# Designing an antibody Fv against periplasmic mercury ion-binding protein

The target is periplasmic mercury ion-binding protein: MSHEKTVLRWASVLSLLTAPTWASIQTVMLSVSSMNCPVCPITVKKALNKVPGVSKTNMNFEKRQAIVTFDDAKTSVDALTRATRDAGYPSVLAGSRNE

The starting Fv, numbered sequentially along each chain, is: VH: QVQLQQPGADLVRPGVSVKLSCKASGYTFTGRFMNWVKQRPGQGLEWIGMIFPDNGNTRLSQKFKDKATLTVDKSSSTAYMQLSSPTSEDSAVYYCARLSDDGLWFDYWGQGTLVTVSA VL: DIVLTQSPASLTVSLGQRATISCRASKSVSDGPDDELEWYQQKPGQPPKLLIYRASTLESGIPARFSGSGSRTDFTLTINPVEADDVATYYCQQGEDVPLTFGGGTKLEIK

Predicted starting complex, target first:
Amino acid sequence: MSHEKTVLRWASVLSLLTAPTWASIQTVMLSVSSMNCPVCPITVKKALNKVPGVSKTNMNFEKRQAIVTFDDAKTSVDALTRATRDAGYPSVLAGSRNE
Amino acid sequence: QVQLQQPGADLVRPGVSVKLSCKASGYTFTGRFMNWVKQRPGQGLEWIGMIFPDNGNTRLSQKFKDKATLTVDKSSSTAYMQLSSPTSEDSAVYYCARLSDDGLWFDYWGQGTLVTVSA
Amino acid sequence: DIVLTQSPASLTVSLGQRATISCRASKSVSDGPDDELEWYQQKPGQPPKLLIYRASTLESGIPARFSGSGSRTDFTLTINPVEADDVATYYCQQGEDVPLTFGGGTKLEIK
Repeated sequence: MSHEKTVLRWASVLSLLTAPTWASIQTVMLSVSSMNCPVCPITVKKALNKVPGVSKTNMNFEKRQAIVTFDDAKTSVDALTRATRDAGYPSVLAGSRNE
Repeated sequence: QVQLQQPGADLVRPGVSVKLSCKASGYTFTGRFMNWVKQRPGQGLEWIGMIFPDNGNTRLSQKFKDKATLTVDKSSSTAYMQLSSPTSEDSAVYYCARLSDDGLWFDYWGQGTLVTVSA
Repeated sequence: DIVLTQSPASLTVSLGQRATISCRASKSVSDGPDDELEWYQQKPGQPPKLLIYRASTLESGIPARFSGSGSRTDFTLTINPVEADDVATYYCQQGEDVPLTFGGGTKLEIK
């Protein structure tokens, strides 16, 4: 009986500690092969910059890539690729760099 | 090391199309958008449009859509702008300018070609 | 089209003083974390030269006495201290939207 109460207390503490994670600034490279026009990079950059948690979007027009720096506690690669897809420019993760 | 070479001047008769050149060196020509900018004597700067040399795709400002045609020759790393049906209003310095790889600003400029449309 | 209005149209300062040039946009040029506003210097008989991009980032090789500030619609180029070599016309340019547009320019003179 007391052992179960102790376990429940530990489980409750672990539950509360799983809600927030330490922010980690991530930089990912998205391949956006459909960027083949002069205005395409503008639309892609604007779509990514609207995602909460994005702090930097650098375009590489030559390689049809977007390099996105974001807070992984606020957003994710899935949210980034969804944002570009919803803007008409489907993208895929092509690379990432931690820290 | 990046250079955009333009002829210094071009004398043009009214109504006779003129083709301005911009020869690029010191970088991968097909990897960067090339832009054209107009400046009338003693006046400000007007963006004409841009071209991506890799595929020839262009965007022109609405004001110039019937005036300017942008092309490239990839083998010579040369961008061109043709002015159709020149009038005295087309007398200006025309710059080519390279777009940044990261945003919509111009990191290198040619010396400009002074186009004079003789009456 | 985003209209950029520069003030003053011309400015005369003494050597060693501060020059302040304003650029106001007809709509916000903010793009998430960035303000897409550039500054160029054009000396007589020369092409424009990039000084500052994204409102406040100094281009490589440009002296630190040039600085940019502002956000959204109101931007400032500051030259401090002004040197004789700074006699030029200064243009702002927005990179938020196409067509790309320039301010009308501000001519800086030394008295």

All structures and binding outcomes here are computer predictions of the interface, not measurements.

## 1. Heavy-chain Arg59 to Tyr

Heavy-chain Arg59, in CDR-H2, rests against Pro38 in a loop of the target. With Tyr in its place, the variant underperforms the starting design in silico, so that design remains the incumbent. The model cannot place the variant reliably. A rigid ring may fit beside this loop less easily than a flexible, positively charged side chain.

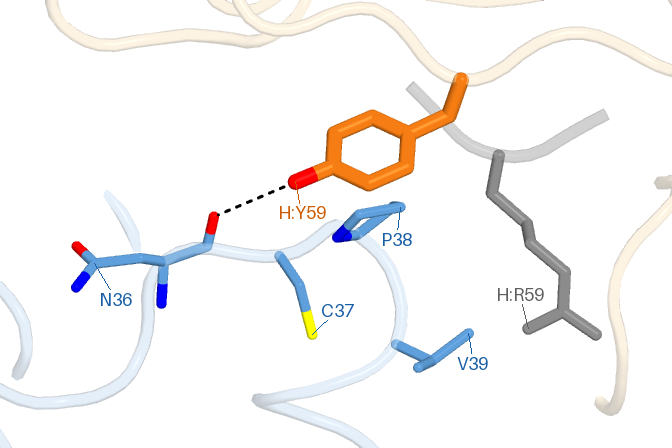
Heavy-chain Arg59 to Tyr beside target Asn36 to Val39, with the old side chain gray, the new one orange and target residues blue. Dashes in these pictures mark polar contacts in a single prediction; the text counts only contacts that most of the models share.

## 2. Heavy-chain Ser100 to Arg and Gly103 to His

Both small CDR-H3 residues only graze target Phe61. The modelled interaction gets weaker with the two swaps, and they are dropped. No dependable binding geometry emerges. The larger side chains may crowd the loop or change its shape, but neither can be blamed individually.

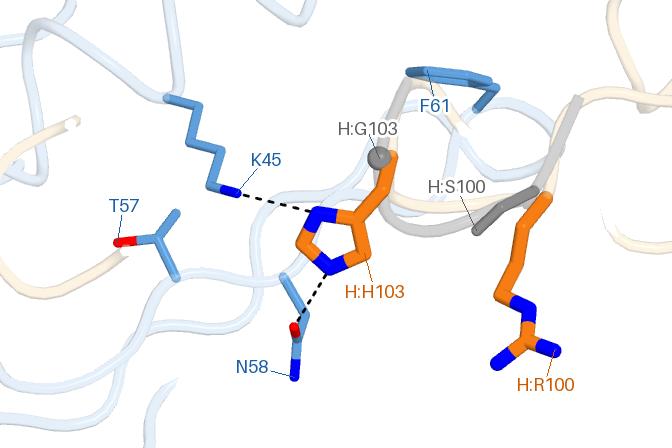
Heavy-chain Ser100 to Arg and Gly103 to His, with target Lys45, Thr57, Asn58 and Phe61.

## 3. Heavy-chain Gly31 to Ser and Asp101 to Met

Heavy-chain Gly31, in CDR-H1, just brushes target Glu62. Asp101, in CDR-H3, lies against target Asn60 and hydrogen-bonds to the backbone of Phe61 and Glu62. Together these swaps are predicted to weaken binding sharply, and the incumbent stands.

The variant's placement is uncertain. Met cannot reproduce a carboxylate's hydrogen bonds, which makes it the likelier cause, although the Gly31 swap may contribute.

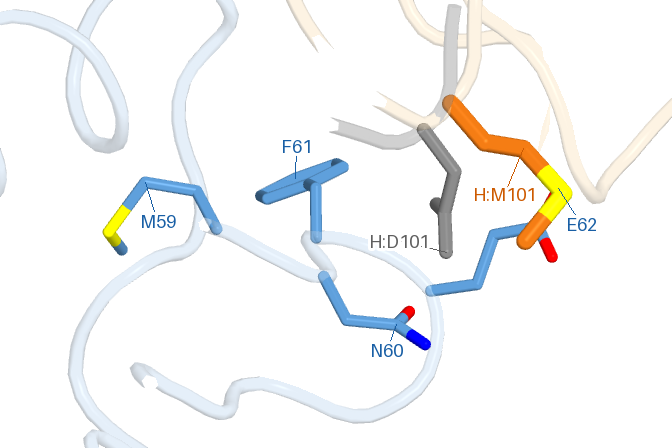
Heavy-chain Asp101 to Met, with target Met59, Asn60, Phe61 and Glu62.

## 4. Light-chain Asp34 to Trp

Light-chain Asp34, in CDR-L1, forms a salt bridge with Lys45 on a target helix. The modelled interface deteriorates with Trp, so Asp stays. The model finds no convincing arrangement for this complex. A bulky, neutral ring probably makes a poor substitute for the lysine's charged partner.

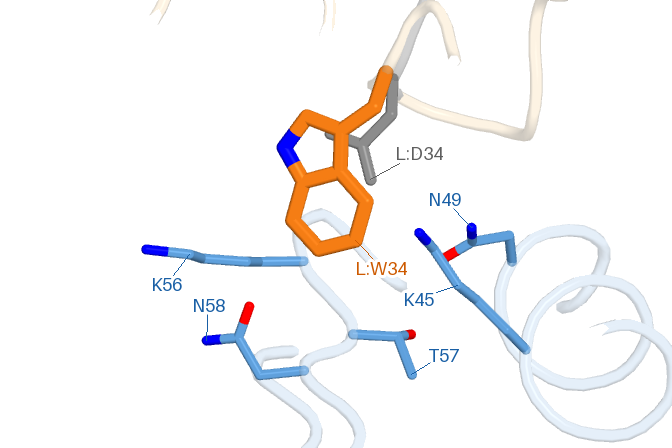
Light-chain Asp34 to Trp, with target Lys45, Asn49, Lys56, Thr57 and Asn58.

## 5. Light-chain Asp31 to Arg

Light-chain Asp31, also in CDR-L1, pairs with target Lys45 and hydrogen-bonds to target Asn49 through both side chain and backbone. The Arg variant underperforms the incumbent in silico by a wide margin and is discarded. Its contacts cannot be read with confidence, but reversing the charge next to target Lys45 and Lys46 plausibly turns attraction into repulsion.

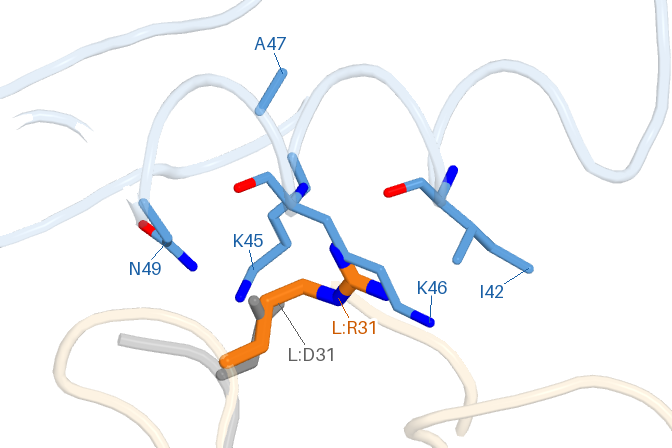
Light-chain Asp31 to Arg, overlaid on the earlier design's pose, with target Ile42, Lys45, Lys46 and Asn49.

## 6. Light-chain Asp31 to Glu

This swap keeps the charge of the Asp that engages target Lys45 and Asn49, and adds one methylene group. The modelled interaction gets weaker, and Asp is retained. Again the model does not settle on a binding mode. Charge alone seems insufficient: the shorter Asp may hold its carboxylate at the distance that suits both partners.

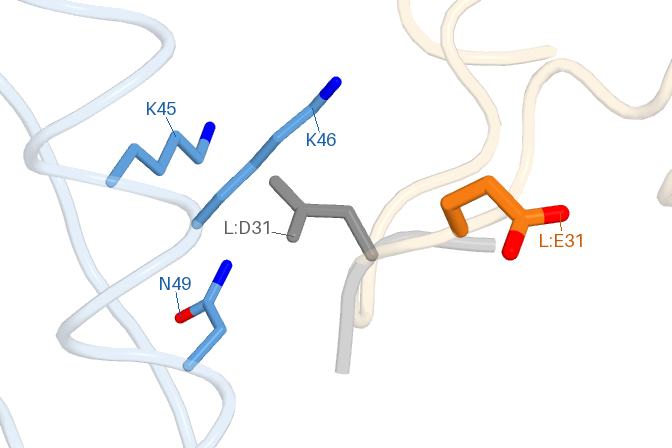
Light-chain Asp31 to Glu, with target Lys45, Lys46 and Asn49.

## 7. Heavy-chain Asn57 to Gln and light-chain Val98 to Pro

Heavy-chain Asn57, in CDR-H2, hydrogen-bonds to the backbone of target Asn36. Light-chain Val98, in CDR-L3, touches target Val39. The pair of swaps is predicted to strengthen binding, and this variant becomes the incumbent.

Gln57 gives up the hydrogen bond and only skims target Asn36, Cys37 and Pro38. Pro98 sits against target Ile42, while heavy-chain Asp102 gains packing against target Met59. Proline may steady CDR-L3 against the nonpolar side of the helix, but this comparison cannot divide the credit between the swaps.

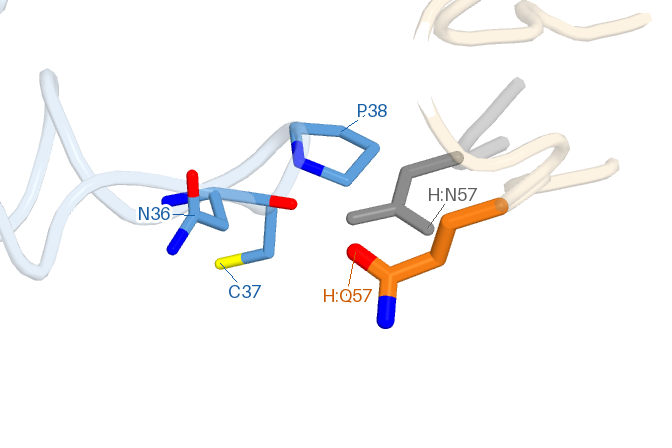
Heavy-chain Asn57 to Gln, with target Asn36, Cys37 and Pro38.

## 8. Light-chain Asp34 to Tyr

In the new incumbent, light-chain Asp34 still forms its salt bridge with target Lys45. The modelled interface deteriorates severely with Tyr, and the swap is rejected.

Tyr34 hydrogen-bonds to the backbone of target Thr57, and heavy-chain Asp54 gains a salt bridge with target Arg64. However, Asp34's salt bridge is gone, as is the backbone hydrogen bond from light-chain Asp31 to target Asn49. Taken with the Trp result, this suggests that a small acid suits the position better than an aromatic ring.

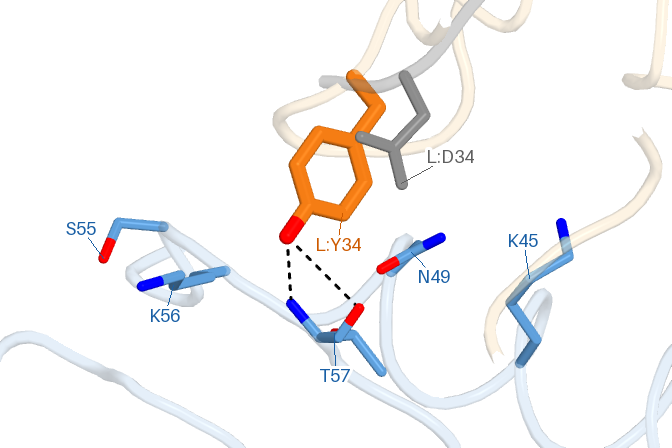
Light-chain Asp34 to Tyr, with target Lys45, Asn49, Ser55, Lys56 and Thr57.

## 9. Light-chain Asp31 to Tyr and Arg54 to Ser

Light-chain Asp31 now pairs with target Lys45, leans on Lys46 and makes a backbone hydrogen bond to Asn49. Light-chain Arg54, in CDR-L2, holds a positive charge close to that same Lys45. With both swaps, the modelled interaction gets much weaker, and neither is kept.

The predicted arrangement is unreliable. Losing Asp31 may outweigh any relief of repulsion, though the effect of Ser54 alone is unknown.

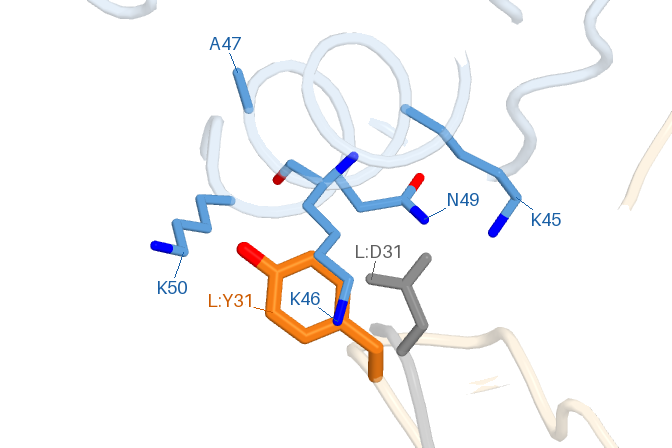
Light-chain Asp31 to Tyr, overlaid on the earlier design's pose, with target Lys45, Lys46, Asn49 and Lys50.

## 10. Heavy-chain Asp102 to Tyr and light-chain Asp31 to Ser

Heavy-chain Asp102, in CDR-H3, lies along a target strand, hydrogen-bonding to Asn58 and the backbone of Met59. Light-chain Asp31 engages target Lys45, Lys46 and Asn49. This variant heavily underperforms in silico, leaving the incumbent in place.

No trustworthy complex is predicted. Removing two carboxylates probably disrupts two separate polar anchors, and their individual costs cannot be separated.

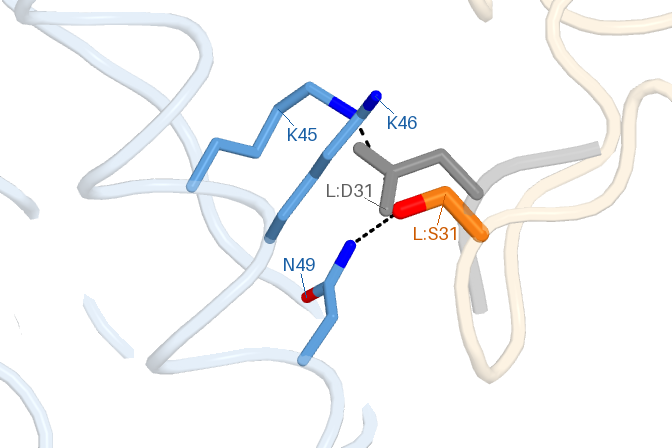
Light-chain Asp31 to Ser, with target Lys45, Lys46 and Asn49.

## 11. Light-chain Pro33 to Asn

Light-chain Pro33, in CDR-L1, nestles against target Asn49 and Ser55. Swapping it for Asn leaves predicted binding essentially unchanged, so the incumbent keeps Pro.

Asn33 both touches and hydrogen-bonds to target Asn49. Meanwhile, light-chain Asp31 loses its backbone hydrogen bond to that residue, and heavy-chain Arg59 loses its packing on target Pro38. The gains and losses appear to cancel.

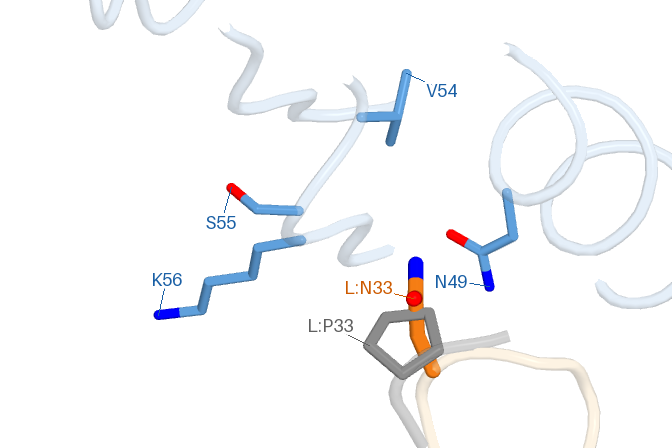
Light-chain Pro33 to Asn, with target Asn49, Val54, Ser55 and Lys56.

## 12. Heavy-chain Arg59 to Lys

Heavy-chain Arg59 still rests on target Pro38, and Lys preserves its charge with a smaller tip. The modelled interface improves, and the variant takes over as the incumbent.

Lys59 reaches target Val39 as well as Pro38. Its slender, flexible chain may follow this nonpolar surface more closely than either the flat guanidinium group of Arg or the ring of Tyr.

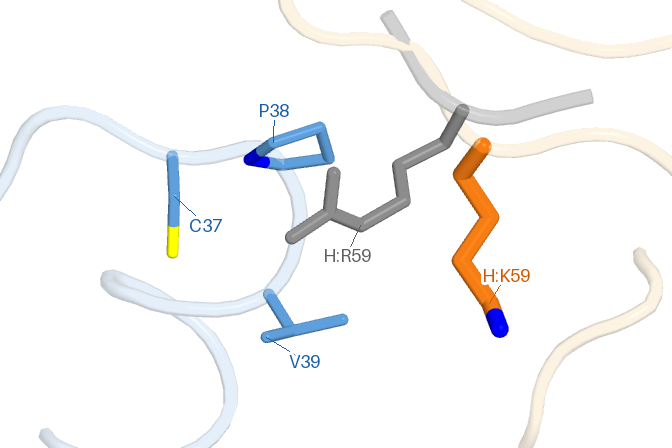
Heavy-chain Arg59 to Lys, with target Cys37, Pro38 and Val39.

## 13. Heavy-chain Leu104 to Ile

Heavy-chain Leu104, in CDR-H3, makes a hydrophobic contact with target Ile42. Its isomer Ile is predicted to weaken binding greatly and is not carried forward.

Ile104 touches both Ile42 and Phe61 on the target, and other contacts appear, including heavy-chain Phe33 with target Pro41. Yet heavy-chain Asp101 loses packing against target Phe61 and Glu62, and Asp102 loses its hydrogen bond to target Asn58. Branching next to the backbone may distort CDR-H3, although the contacts do not fully explain so large a drop.

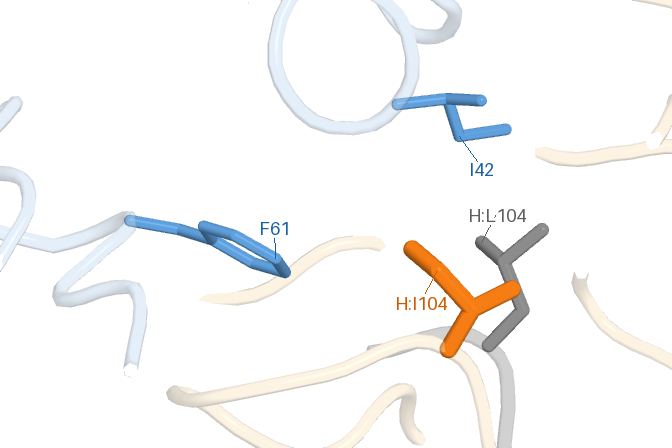
Heavy-chain Leu104 to Ile, with target Ile42 and Phe61.

## 14. Light-chain Pro98 to Leu

Light-chain Pro98 sits against target Ile42. The Leu variant underperforms the incumbent in silico, so Pro remains.

Leu98 keeps the Ile42 contact, and heavy-chain Asp54 gains a salt bridge with target Arg64. However, heavy-chain Phe52 no longer packs against target Phe61, nor Asp101 against target Glu62. Since the local contact survives, proline's advantage may lie in shaping the loop and thereby seating the whole Fv.

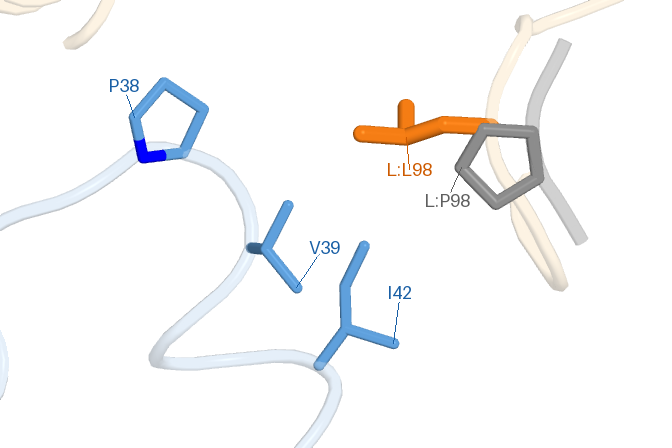
Light-chain Pro98 to Leu, with target Pro38, Val39 and Ile42.

## 15. Heavy-chain Leu104 to Tyr

Heavy-chain Leu104, which contacts target Ile42, is swapped this time for an aromatic residue. The modelled interaction gets stronger, making this variant the incumbent.

Tyr104 packs against target Pro41, Ile42 and Phe61 and hydrogen-bonds to the backbone of Pro38. Around it, heavy-chain Phe52 shifts from target Phe61 to Pro38, Leu99 gains contact with Phe61, and Asp54 pairs with target Arg64. Heavy-chain Lys59 loses its Pro38 contact, and Arg32 loses a salt bridge with target Glu62. The ring probably fills a nonpolar hollow while its hydroxyl anchors it, all without the branching near the backbone that Ile brings.

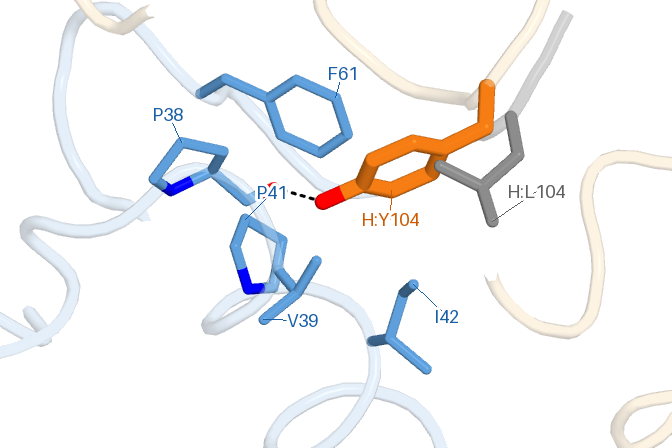
Heavy-chain Leu104 to Tyr, with target Pro38, Val39, Pro41, Ile42 and Phe61.

## 16. Heavy-chain Asp54 to Asn

Heavy-chain Asp54, in CDR-H2, forms a salt bridge with target Arg64. With neutral Asn, the variant performs on a par with the incumbent in silico, and Asp stays.

Asn54 makes only glancing contact with Arg64. Heavy-chain Asp101 also loses packing against target Asn60, and light-chain Asp34 loses a salt bridge with target Lys56. These contacts seem to count for little, and the Arg64 bridge has also appeared in variants that underperform.

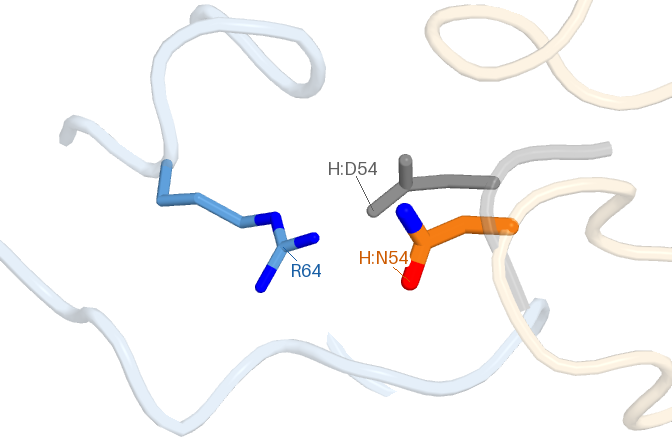
Heavy-chain Asp54 to Asn, with target Arg64.

## The final design

The best design overall is the variant from trial 15: VH: QVQLQQPGADLVRPGVSVKLSCKASGYTFTGRFMNWVKQRPGQGLEWIGMIFPDNGQTKLSQKFKDKATLTVDKSSSTAYMQLSSPTSEDSAVYYCARLSDDGYWFDYWGQGTLVTVSA VL: DIVLTQSPASLTVSLGQRATISCRASKSVSDGPDDELEWYQQKPGQPPKLLIYRASTLESGIPARFSGSGSRTDFTLTINPVEADDVATYYCQQGEDPPLTFGGGTKLEIK

It carries heavy-chain Asn57 to Gln, Arg59 to Lys and Leu104 to Tyr, together with light-chain Val98 to Pro. It far outperforms the starting design in silico, and its interface is predicted with confidence.

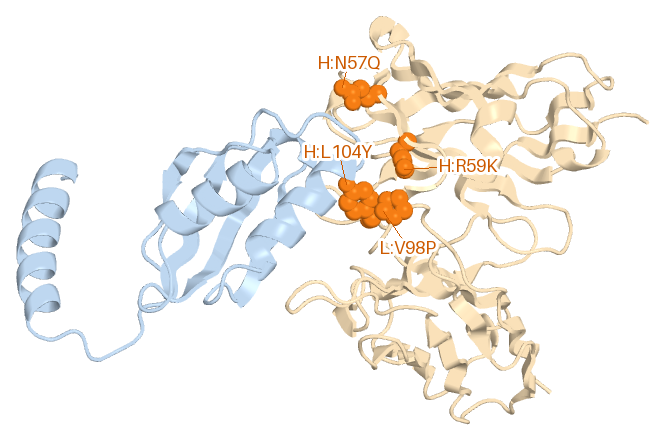
The whole final complex, with the target pale blue, the binder pale orange and side chains that differ from the start as orange spheres.

## What this target wants from a binder

The predictions favor close packing over target Pro38, Val39, Pro41, Ile42 and Phe61. Heavy-chain Tyr104 supplies a ring and a hydrogen bond there, supported by Phe33, Met50, Phe52 and Leu99. At the margin, the preferred residues are a slender Lys at heavy-chain 59 and Pro at light-chain 98.

They also favor acids facing the target's lysines. Light-chain Asp34 and Glu36 pair with target Lys45, and Glu96 with Lys46. Light-chain Asp31 ends up packing against both lysines and hydrogen-bonding to target Asn49, and even Glu is a poorer fit in its place. Heavy-chain Asn55 and Asp101 add hydrogen bonds to the target backbone. Heavy-chain 54 and light-chain 33 both tolerate Asn.

The predictions argue against replacing light-chain Asp31, placing aromatics at light-chain 34 or heavy-chain 59, and putting Ile at heavy-chain 104. Enlarging heavy-chain Ser100 and Gly103, or removing Asp101 or Asp102, also looks risky, though that evidence comes only from paired swaps.